# Reading a Nanobody Interface on a Pentapeptide Repeat Protein, One Variant at a Time

The target is a pentapeptide repeat-containing protein from an Alphaproteobacteria bacterium, and the binder is a nanobody; each chain is numbered sequentially.

Target sequence: MGRHARARKIPSMSVSKRFRTPHDSGRQVAILCKETGATLFMAELPKEADTEPPARRMGIALELALRAEADLSGADLRGVIAQDLQSFEGKLAGADFTGADLSNLECIGCDVRQTRFAGASLAKADFRGCDLRGADLTGADIRHAQFQFCNARGALFVNPLADQTYFWTTKLYDATFSGVEPGKIIFEDCNYSEPDAGED

Starting nanobody sequence: EVQLVESGGGLVQAGGSLGLSCSASGLTFDKYDFGWYRQAPGKQREFVARIFTRSKAQYADTVKGRFTISRDNAKNTVYLQMNSLKPEDTAVYYCSSSKPRRPTYWGQGTLVTVSS

Backbone model:
């Protein structure tokens, strides 16, 4: 758990715009749908989070929501700080993690279709058995990340920060790879031109 | 030396059930994902089912609802319970083990024949 007991206070004005909620009072943090503003999950944070900046408080809320198996489809999670996050069969289609710190993410069997990871840190992330169709990883840090048994058809890997990035047994038909130096991404047993039969 | 040993294959009538086992040795079992694949004569090997380290499972569309993969970390064993078997399920079934940045290991296979 990335929970921290002490942190410098962050001025509420500069950080509250993205994480303010109808119930942002005391220790409650709402995770909102970006498009509609609807509350997807209301987290009750532990006392130790009182001194954390809003992005970390949202990270704690995200951890609680995933443990509660909440449907976070379309969630506005831009800039969230959630290192070492674990998501098992998470429902995250269309969620927006633009600029998030998701270093060391473990994501198994998750629905991350059309999820925006633009500019996010996914350093050392482990995606296994995930549906990444149409996901946007433009400018993402994917150094030491691994994608195994994934469906990444149509995903965007444009100008990523890549080094020792591994794709194994992953569907990559229509995926875009650009702005990557040779040898920085390792592919093994991946399907680049497989016919679109037996759609997942 | 890593060894994967399948067992439980045999002849079964259409509509019947059969349970396969895969015993693993020579690896740290709870750190590996495992899969079942099958190969019918003259056809390419195809994915059947996979189970991840956290016991989450995935299935090929052709077997969903009929087959169940499971694992017992204490016994270093992976199982495939096959129900409502069809003649099209006739194949040699292979257990595989996988871990990022490590070779995929394969068993020798066990034959399943489903008679019509």
């Amino acid at each position: 758990m990335g929970r921290h007991a002490r942190a410098r206070k962050i001025p509420s004005m500069s950080v509250s715009k993205r994480f303010r909620t109808p119930h942002d009072s005391g220790r409650q943090v709402a995770i909102l749908c970006k498009e509609t503003g609807a509350t997807l999950f209301m987290a009750e944070l532990p006392k130790e989070a009182d001194t954390e900046p809003p992005a970390r408080r949202m990270g704690i809320a995200l951890e609680l929501a995933l443990r509660a198996e909440a449907d976070l489809s379309g969630a506005d999670l831009r800039g969230v700080i959630a290192q070492d996050l674990q998501s098992f069969e998470g429902k995250l289609a269309g969620a927006d993690f633009t600029g998030a710190d998701l270093s060391n993410l473990e994501c198994i069997g998750c629905d991350v279709r059309q999820t925006r990871f633009a500019g996010a840190s996914l350093a050392k992330a482990d995606f296994r058995g995930c549906d990444l169709r149409g996901a946007d990883l433009t400018g993402a840090d994917i150094r030491h990340a691994q994608f195994q048994f994934c469906n990444a058809r149509g995903a965007l890997f444009v100008n990523p920060l890549a080094d020792q990035t591994y794709f194994w047994t992953t569907k990559l038909y229509d995926a875009t790879f650009s702005g990557v130096e040779p040898g920085k991404i390792i592919f093994e047993d991946c399907n680049y031109s497989e016919p679109d039969a037996g759609e997942d | 030396e890593v060894q994967l040993v399948e067992s439980g294959g045999g002849l079964v009538q259409a509509g019947g059930s059969l349970g396969l086992s895969c015993s693993a040795s020579g690896l740290t079992f709870d750190k590996y994902d495992f899969g079942w694949y099958r190969q019918a004569p003259g056809k390419q090997r195809e994915f059947v089912a996979r189970i991840f380290t956290r016991s989450k499972a995935q299935y090929a569309d052709t077997v969903k609802g009929r087959f169940t993969i499971s694992r017992d970390n204490a016994k270093n064993t992976v199982y495939l319970q096959m129900n409502s078997l069809k003649p099209e399920d006739t194949a040699v079934y292979y257990c595989s083990s996988s871990k990022p940045r490590r070779p995929t290991y394969w068993g020798q296979g066990t034959l399943v024949t489903v008679s019509s």

All structures and effects described here were computed from models of the interface, and none was measured by experiment.

## 1. T53S, S98I and T104P

The first variant carried three changes. In CDR2, T53S altered a residue that hydrogen-bonded to the target's R128. In CDR3, S98I replaced a small side chain resting against target residues F149 and W168, and T104P replaced one touching W168. The variant underperformed the parent in silico, so the starting design remained the parent. The model gave no dependable placement for the new side chains, so their contacts cannot be read. S53 keeps a hydroxyl and I98 adds greasy surface, so neither is an obvious culprit, and the three effects cannot be separated.

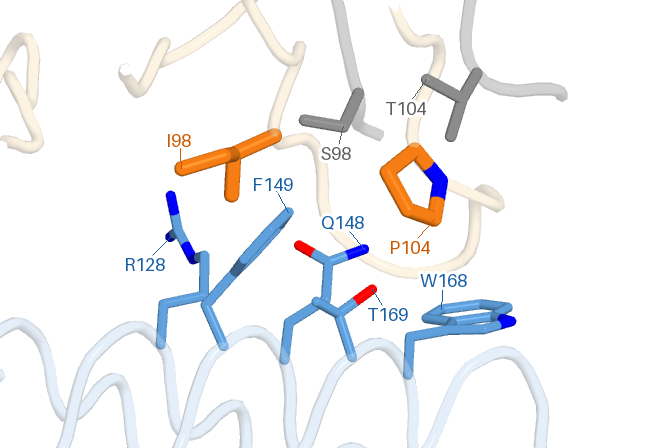
Close-up of S98I and T104P in orange over the old side chains in gray, with target residues including F149, W168 and R128 in blue. Only one of the repeated predictions is pictured each time, with dashes for its possible hydrogen bonds; the text goes by what most predictions agree on, which may be fewer bonds.

## 2. F52I and R54N

Both changes fell in CDR2. The binder's F52 lay against I108, R128, G129 and F149 of the target, a broad contact for one side chain. Its neighbour R54 touched F88 and I108 and formed a salt bridge with E106. F52I kept a hydrophobic residue but removed the ring; R54N kept polarity but removed the positive charge. Predicted affinity fell, and the parent was retained. The new pose was too uncertain to interpret. A likely reason is that N54, being neutral, could not replace the salt bridge to E106, though the loss of the F52 ring may have mattered as much.

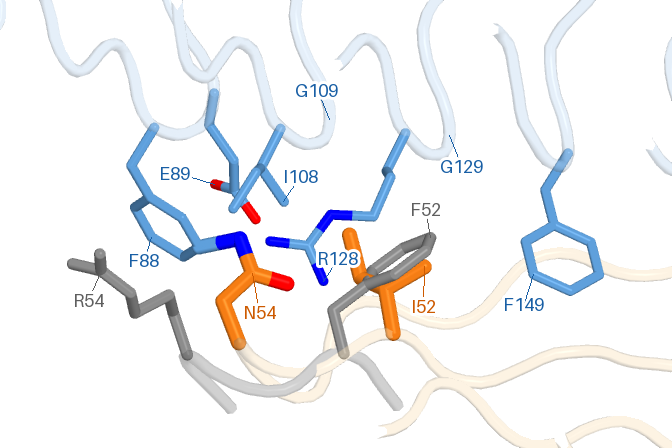
Close-up of F52I and R54N, with target residues F88, I108, R128 and F149 among those drawn.

## 3. R50S, F52Y and S98R

This variant combined two CDR2 changes with one in CDR3. R50, which lay against the target's F149, became the much smaller S. F52, in contact with I108, R128, G129 and F149, became Y, which adds a hydroxyl to the ring. S98, beside F149 and W168, became the long, charged R. Together the changes were predicted to be harmful, and the parent stayed as it was. No trustworthy pose emerged. R50S probably gave up contact surface simply by being small, but the result does not show which change did the damage, and it is no verdict on R98 by itself.

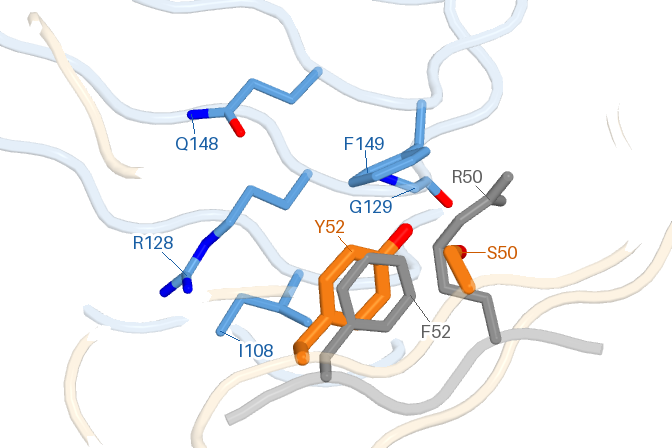
Close-up of R50S and F52Y, with target residues I108, R128, G129, Q148 and F149.

## 4. K56F

Here a single CDR2 change was tested. K56 touched the target's E89, in a loop, and I108, in a strand. K56F exchanged a flexible, charged chain for an aromatic ring. The variant outperformed the parent in silico and became the new parent. F56 kept both contacts and added G109. Elsewhere, the binder's R54 lost its salt bridge with E106, so the gain came despite a lost charge pair. The likely reason is that a flat, hydrophobic ring suits the surface formed by I108 and G109 better than a lysine does.

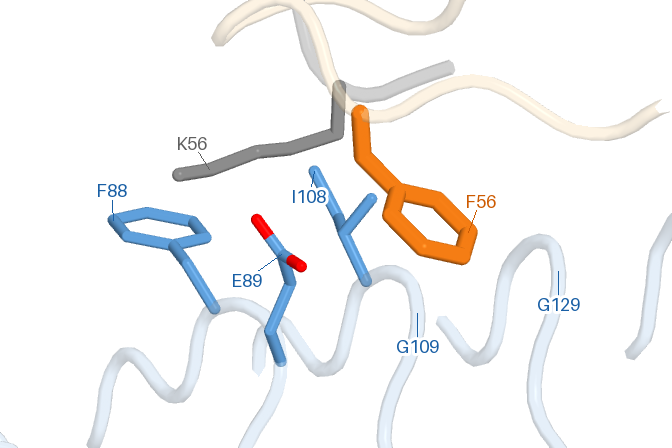
Close-up of K56F, with target residues F88, E89, I108, G109 and G129.

## 5. Q58M, S98R and R102L

The next variant built on F56. In CDR2, Q58M replaced a side chain that hydrogen-bonded to the backbone of the target's G129. In CDR3, S98R replaced a serine that now touched only F149, and R102L altered a residue with no lasting contact to the target. The combination was predicted to stabilize the complex, and all three changes were carried forward. R98 hydrogen-bonded to Y166, lay against W168 and formed a salt bridge with E188. M58 rested on G129, while L102 still made no lasting contact. Around them, F47 reached F149, R50 reached W168 and F56 reached F88, though F52 lost I108. The new charge pair with E188 is a plausible source of the gain, but the three changes were not tested apart.

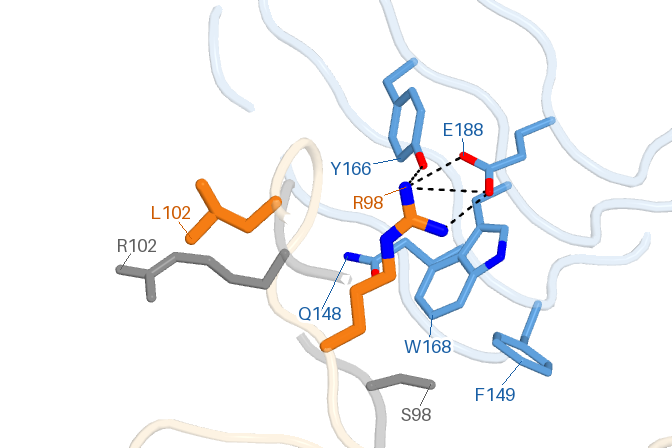
Close-up of S98R and R102L, with target residues Q148, F149, Y166, W168 and E188.

## 6. T53R

T53, in CDR2, still hydrogen-bonded to the target's R128. T53R put a long, positively charged side chain in its place. The change was predicted to be harmless: the variant scored about level with the parent, which was kept. R53 formed a salt bridge with E106 but also sat near the like-charged R128. F52 regained I108, while F56 lost F88. Attraction to E106 and repulsion from R128 may roughly have cancelled out.

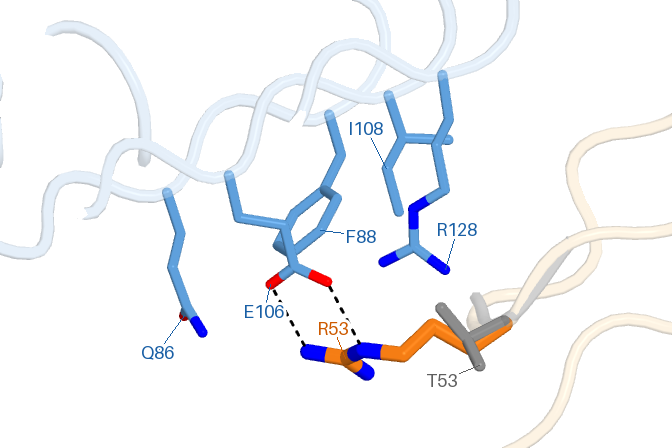
Close-up of T53R, with target residues Q86, F88, E106, I108 and R128.

## 7. R50T, F56R and R98I

This variant changed three residues with substantial contacts. In CDR2, R50 lay against F149 and W168 of the target, and F56 touched F88, E89, I108 and G109. In CDR3, R98 held Y166, W168 and E188. The replacements were a small polar T, a charged R and a greasy I. Predicted affinity fell sharply, and the parent was unchanged. The model could not place the variant reliably. One likely contributor is R98I, since isoleucine has no charge to pair with E188, but the blame may well be shared.

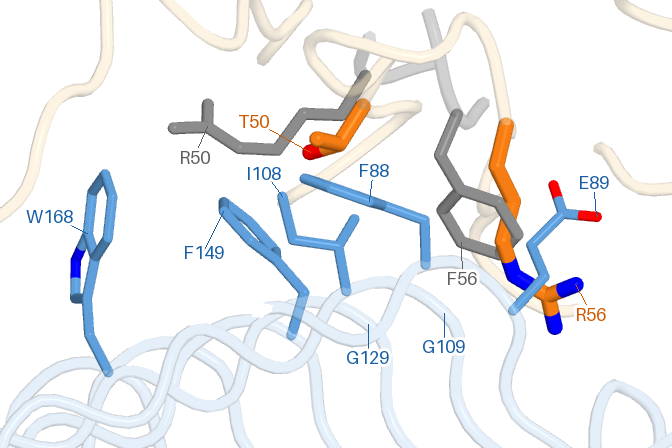
Close-up of R50T and F56R, with target residues F88, I108, F149 and W168 among those drawn.

## 8. F52Q, R54Y and P100Y

F52 now touched the target's R128, G129 and F149, and R54 touched F88. In CDR3, P100 lay against Q146, Q148 and Y166. F52Q swapped a ring for a polar chain, R54Y a charged chain for a ring, and P100Y a compact residue for a bulky one. The variant was predicted to destabilize the complex severely, and the parent stood. With no reliable pose, the new contacts are unknown. Polar Q52 was probably a poor match for F149, although Y54 and Y100 may also have contributed.

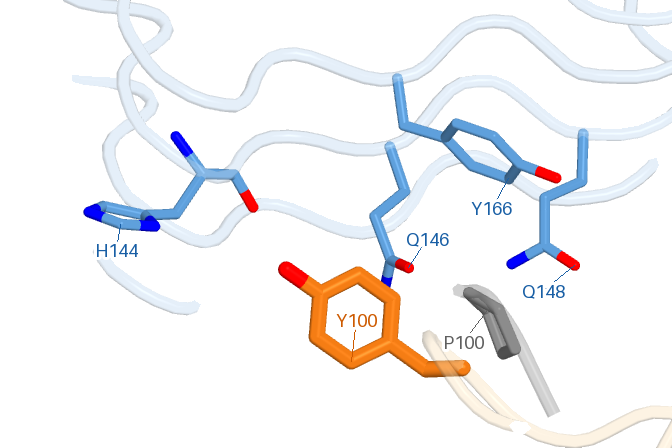
Close-up of P100Y, with the variant laid onto the earlier design's pose, near target residues H144, Q146, Q148 and Y166.

## 9. D33N and T53S

D33, in CDR1, formed a salt bridge with the target's R128, and T53 hydrogen-bonded to the same residue. D33N removed the negative charge while barely altering size; T53S trimmed a methyl group. The pair underperformed the parent by a wide margin in silico, and neither change was kept. The pose could not be trusted. Loss of the charge opposite R128 is the likelier explanation, but this variant alone could not separate it from T53S.

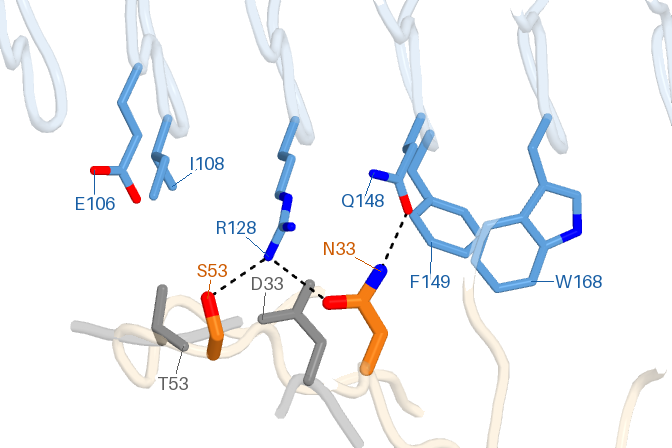
Close-up of D33N and T53S, with target residues E106, I108, R128, Q148, F149 and W168.

## 10. F52Q, R54I and P100T

The same three positions as in variant 8 were changed again, with the same old contacts: F52 on R128, G129 and F149; R54 on F88; P100 on Q146, Q148 and Y166. F52Q returned, now beside a hydrophobic I54 and a small polar T100. Once more the changes were predicted to be strongly harmful, and the parent was kept. No pose was firm enough to read. F52Q was common to both failures, which is consistent with a need for a hydrophobic residue at 52 but does not prove it.

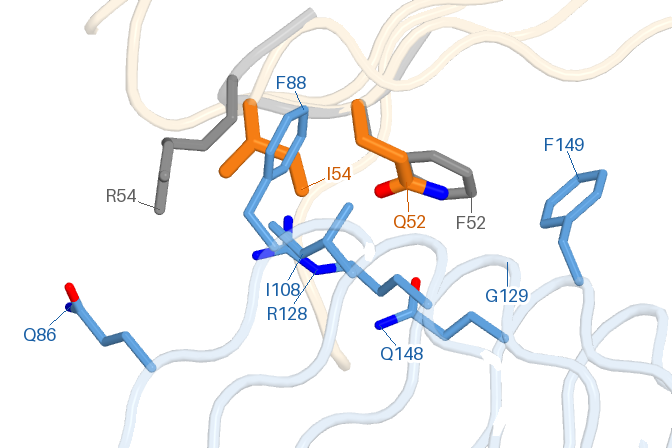
Close-up of F52Q and R54I, with the variant laid onto the earlier design's pose, near target residues F88, I108, R128 and F149.

## 11. D33Y and R101T

D33Y replaced the acid paired with the target's R128 by a large, neutral aromatic residue. In CDR3, R101T shortened a side chain that hydrogen-bonded to Q146 and to the backbone of Q164, and also touched Y166. Predicted affinity dropped steeply, leaving the parent in place. The new arrangement was not resolved with any confidence. Y33 carries no negative charge to offer R128, a likely part of the loss; the shorter T101 may have added to it.

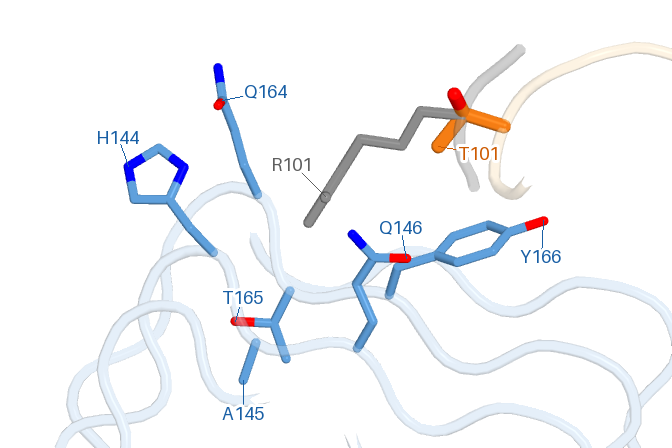
Close-up of R101T, with target residues H144, A145, Q146, Q164, T165 and Y166.

## 12. D33S, F52L and T53R

Three residues around the target's R128 changed together. D33 was its salt-bridge partner, F52 touched it along with G129 and F149, and T53 hydrogen-bonded to it. They became a small polar S, a hydrophobic but ringless L and a positively charged R. The variant fared far worse than the parent in silico and was dropped. Its contacts could not be determined. T53R alone had been harmless, so the loss probably arose from D33S, F52L or their combination, with removal of the negative charge a reasonable suspect.

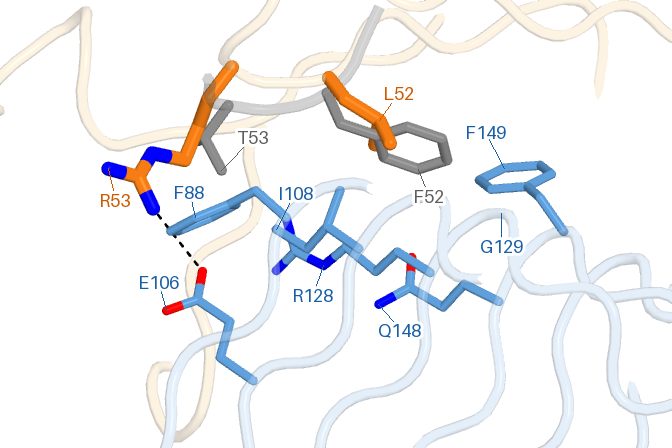
Close-up of F52L and T53R, with target residues E106, I108, R128, G129 and F149 among those drawn.

## 13. D30S, M58L and R98D

D30, in CDR1, had no lasting target contact. M58 rested on G129 of the target, and R98 was bound to Y166, W168 and E188. D30S removed a charge, M58L exchanged one hydrophobic side chain for another, and R98D reversed a charge. The variant was predicted to be severely harmful, and the parent was retained. This time the pose was readable. D98 kept W168 but lost both the hydrogen bond to Y166 and the salt bridge with E188; L58 made only marginal contact with G129 and F149. F52 gained I108 and F56 lost F88. The most likely reason is that an acid at 98 cannot pair with the acidic E188.

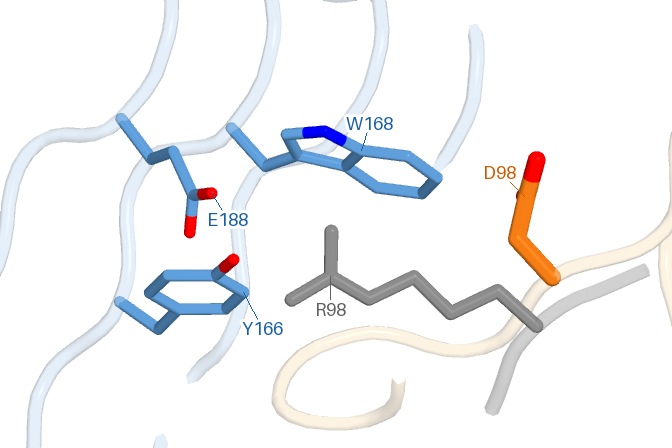
Close-up of R98D, with target residues Y166, W168 and E188.

## 14. F56L

F56 touched F88, E89, I108 and G109 on the target. F56L, tested alone, kept the hydrophobic character but gave up the aromatic ring. Predicted affinity fell, though not drastically, and F56 stayed. L56 held F88, E89 and I108 but lost G109. The smaller side chain probably covered less of this surface, which suggests that greasiness alone does not account for the value of F56.

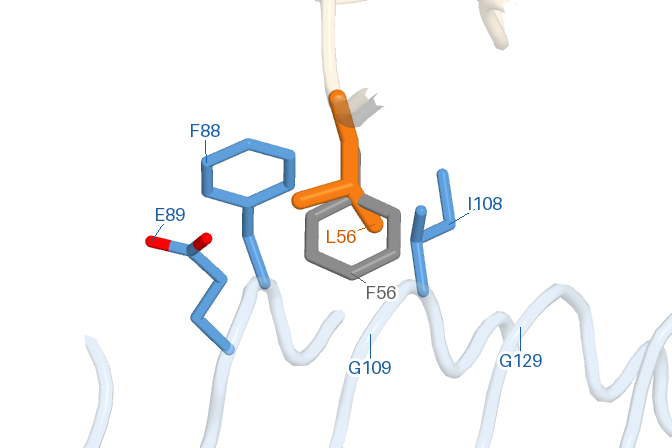
Close-up of F56L, with target residues F88, E89, I108, G109 and G129.

## 15. D33N

This variant isolated a change seen earlier in company. D33 formed the salt bridge with the target's R128, and D33N kept nearly the same size without the charge. On its own, the change was predicted to destabilize the complex badly, so D33 was retained. The pose was again unreliable, but the comparison was clean: with size almost constant, the missing negative charge opposite R128 is the likely cause. It also suggests that D33N accounted for much of the loss in variant 9.

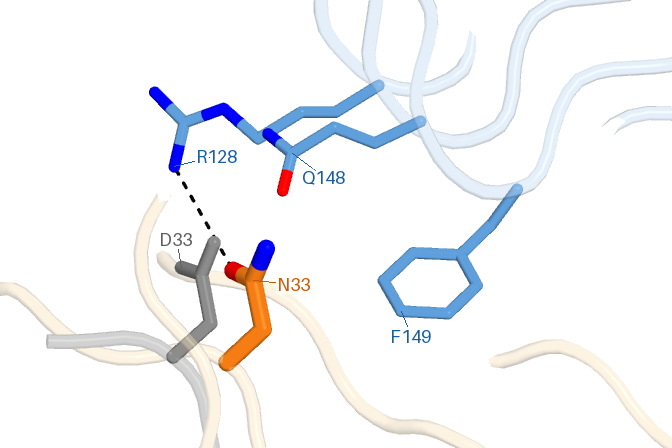
Close-up of D33N, with target residues R128, Q148 and F149.

## 16. R54K

R54 touched the target's F88 and no longer held E106. R54K preserved the positive charge on a differently shaped side chain. The swap made essentially no difference to predicted affinity, and the parent kept its R54. K54 still touched F88. F52 gained I108 while F56 lost F88. The similar charge and length of the two residues probably explain the tolerance.

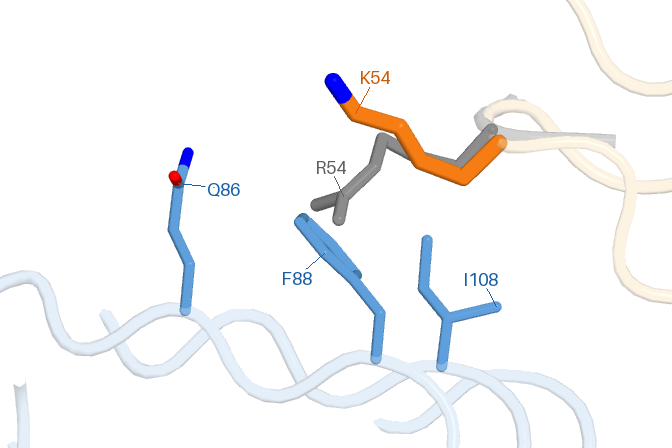
Close-up of R54K, with target residues Q86, F88 and I108.

## 17. F52I, F56Y and R98Q

F52 touched R128, G129 and F149 of the target; F56 touched F88, E89, I108 and G109; R98 held Y166, W168 and E188. F52I removed a ring, F56Y added a hydroxyl to one, and R98Q replaced a charged side chain with a neutral polar one. Together they underperformed the parent heavily in silico, and none was adopted. No dependable pose was available. Q98 could not form a salt bridge with E188, a likely contributor, but the separate costs of I52 and Y56 remain unknown.

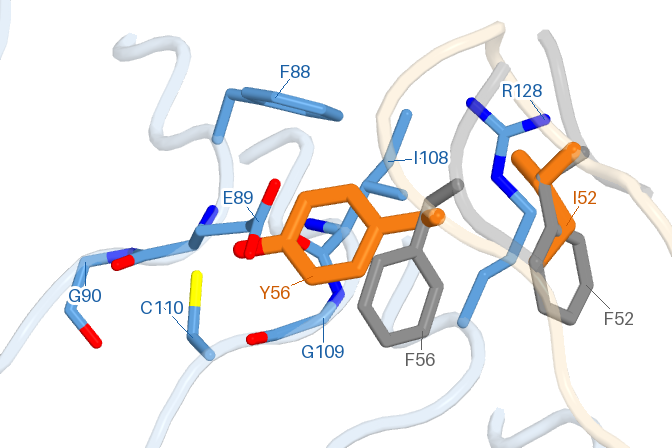
Close-up of F52I and F56Y, with the variant laid onto the earlier design's pose, near target residues F88, E89, I108, G109 and R128.

## 18. T53I and M58V

Both changes lay in CDR2. T53 hydrogen-bonded to the target's R128, and M58 rested on G129. T53I gave up a hydroxyl for a larger hydrophobic side chain, while M58V shortened and branched one that was already hydrophobic. The variant was predicted to be helpful, and both changes were adopted. I53 lay against I108 and R128, and V58 touched F149. F52 regained I108, the unchanged D61 formed a salt bridge with K171, and F56 lost F88. Added hydrophobic contact with I108 and F149 may outweigh the lost hydrogen bond, but the two changes cannot be credited separately.

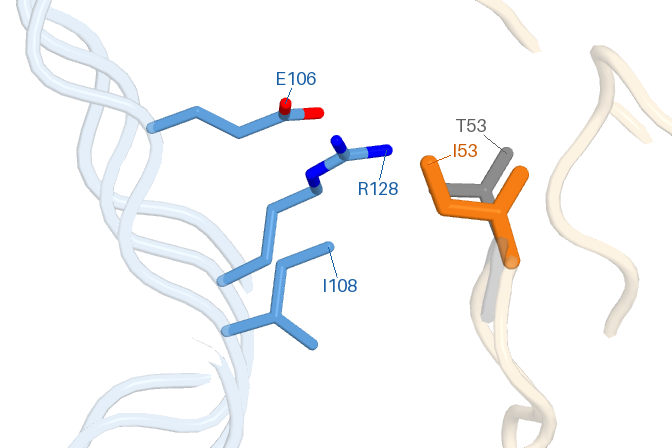
Close-up of T53I, with target residues E106, I108 and R128.

## The final design

The last variant was the best overall, and its predicted affinity was far above that of the starting design. It carried T53I, K56F, Q58V, S98R and R102L relative to the start.

Final nanobody sequence: EVQLVESGGGLVQAGGSLGLSCSASGLTFDKYDFGWYRQAPGKQREFVARIFIRSFAVYADTVKGRFTISRDNAKNTVYLQMNSLKPEDTAVYYCSSRKPRLPTYWGQGTLVTVSS

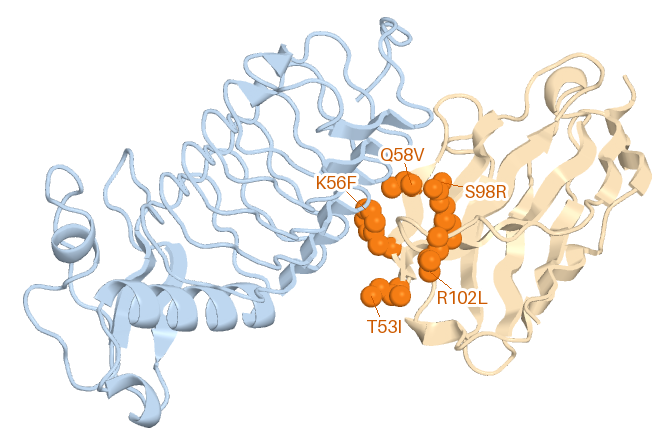
The whole final complex, with the target in pale blue, the binder in pale orange and the side chains that differ from the start as orange spheres.

## What this target wants from a binder

The predictions favor a hydrophobic centre flanked by well-placed charges. The clearest requirement is a negative charge at binder position 33, opposite the target's R128: D33N alone was severely harmful, and every other variant lacking D33 also failed.

At position 56, they favor phenylalanine against E89, I108 and G109. Both K and L were worse in direct comparisons; R and Y appeared only in failed combinations. F52 probably matters too, since I, Y, Q and L all appeared in losing variants, but none was tested alone.

At position 98, arginine suits the pocket of Y166, W168 and E188. Replacing it with I, D or Q always accompanied a large loss, and an acid facing E188 looks especially unwise. Still, R98 also appeared in one early losing combination, so its benefit depends on its surroundings or companions.

Position 53 is more forgiving: R was neutral, and I came with a gain alongside V58. At 58, M and V each arrived in improved variants, which favors a modest hydrophobic side chain near G129 and F149, though neither was isolated. Position 54 accepted K in place of R; N, Y and I occurred only in losing groups.

R50, P100 and R101 are best kept for now, as their changes appeared only in failed combinations. The predictions advise against removing the charges that face R128 and E188, or shrinking the ring at 56. They also favor testing changes singly wherever a combination has left the cause unclear.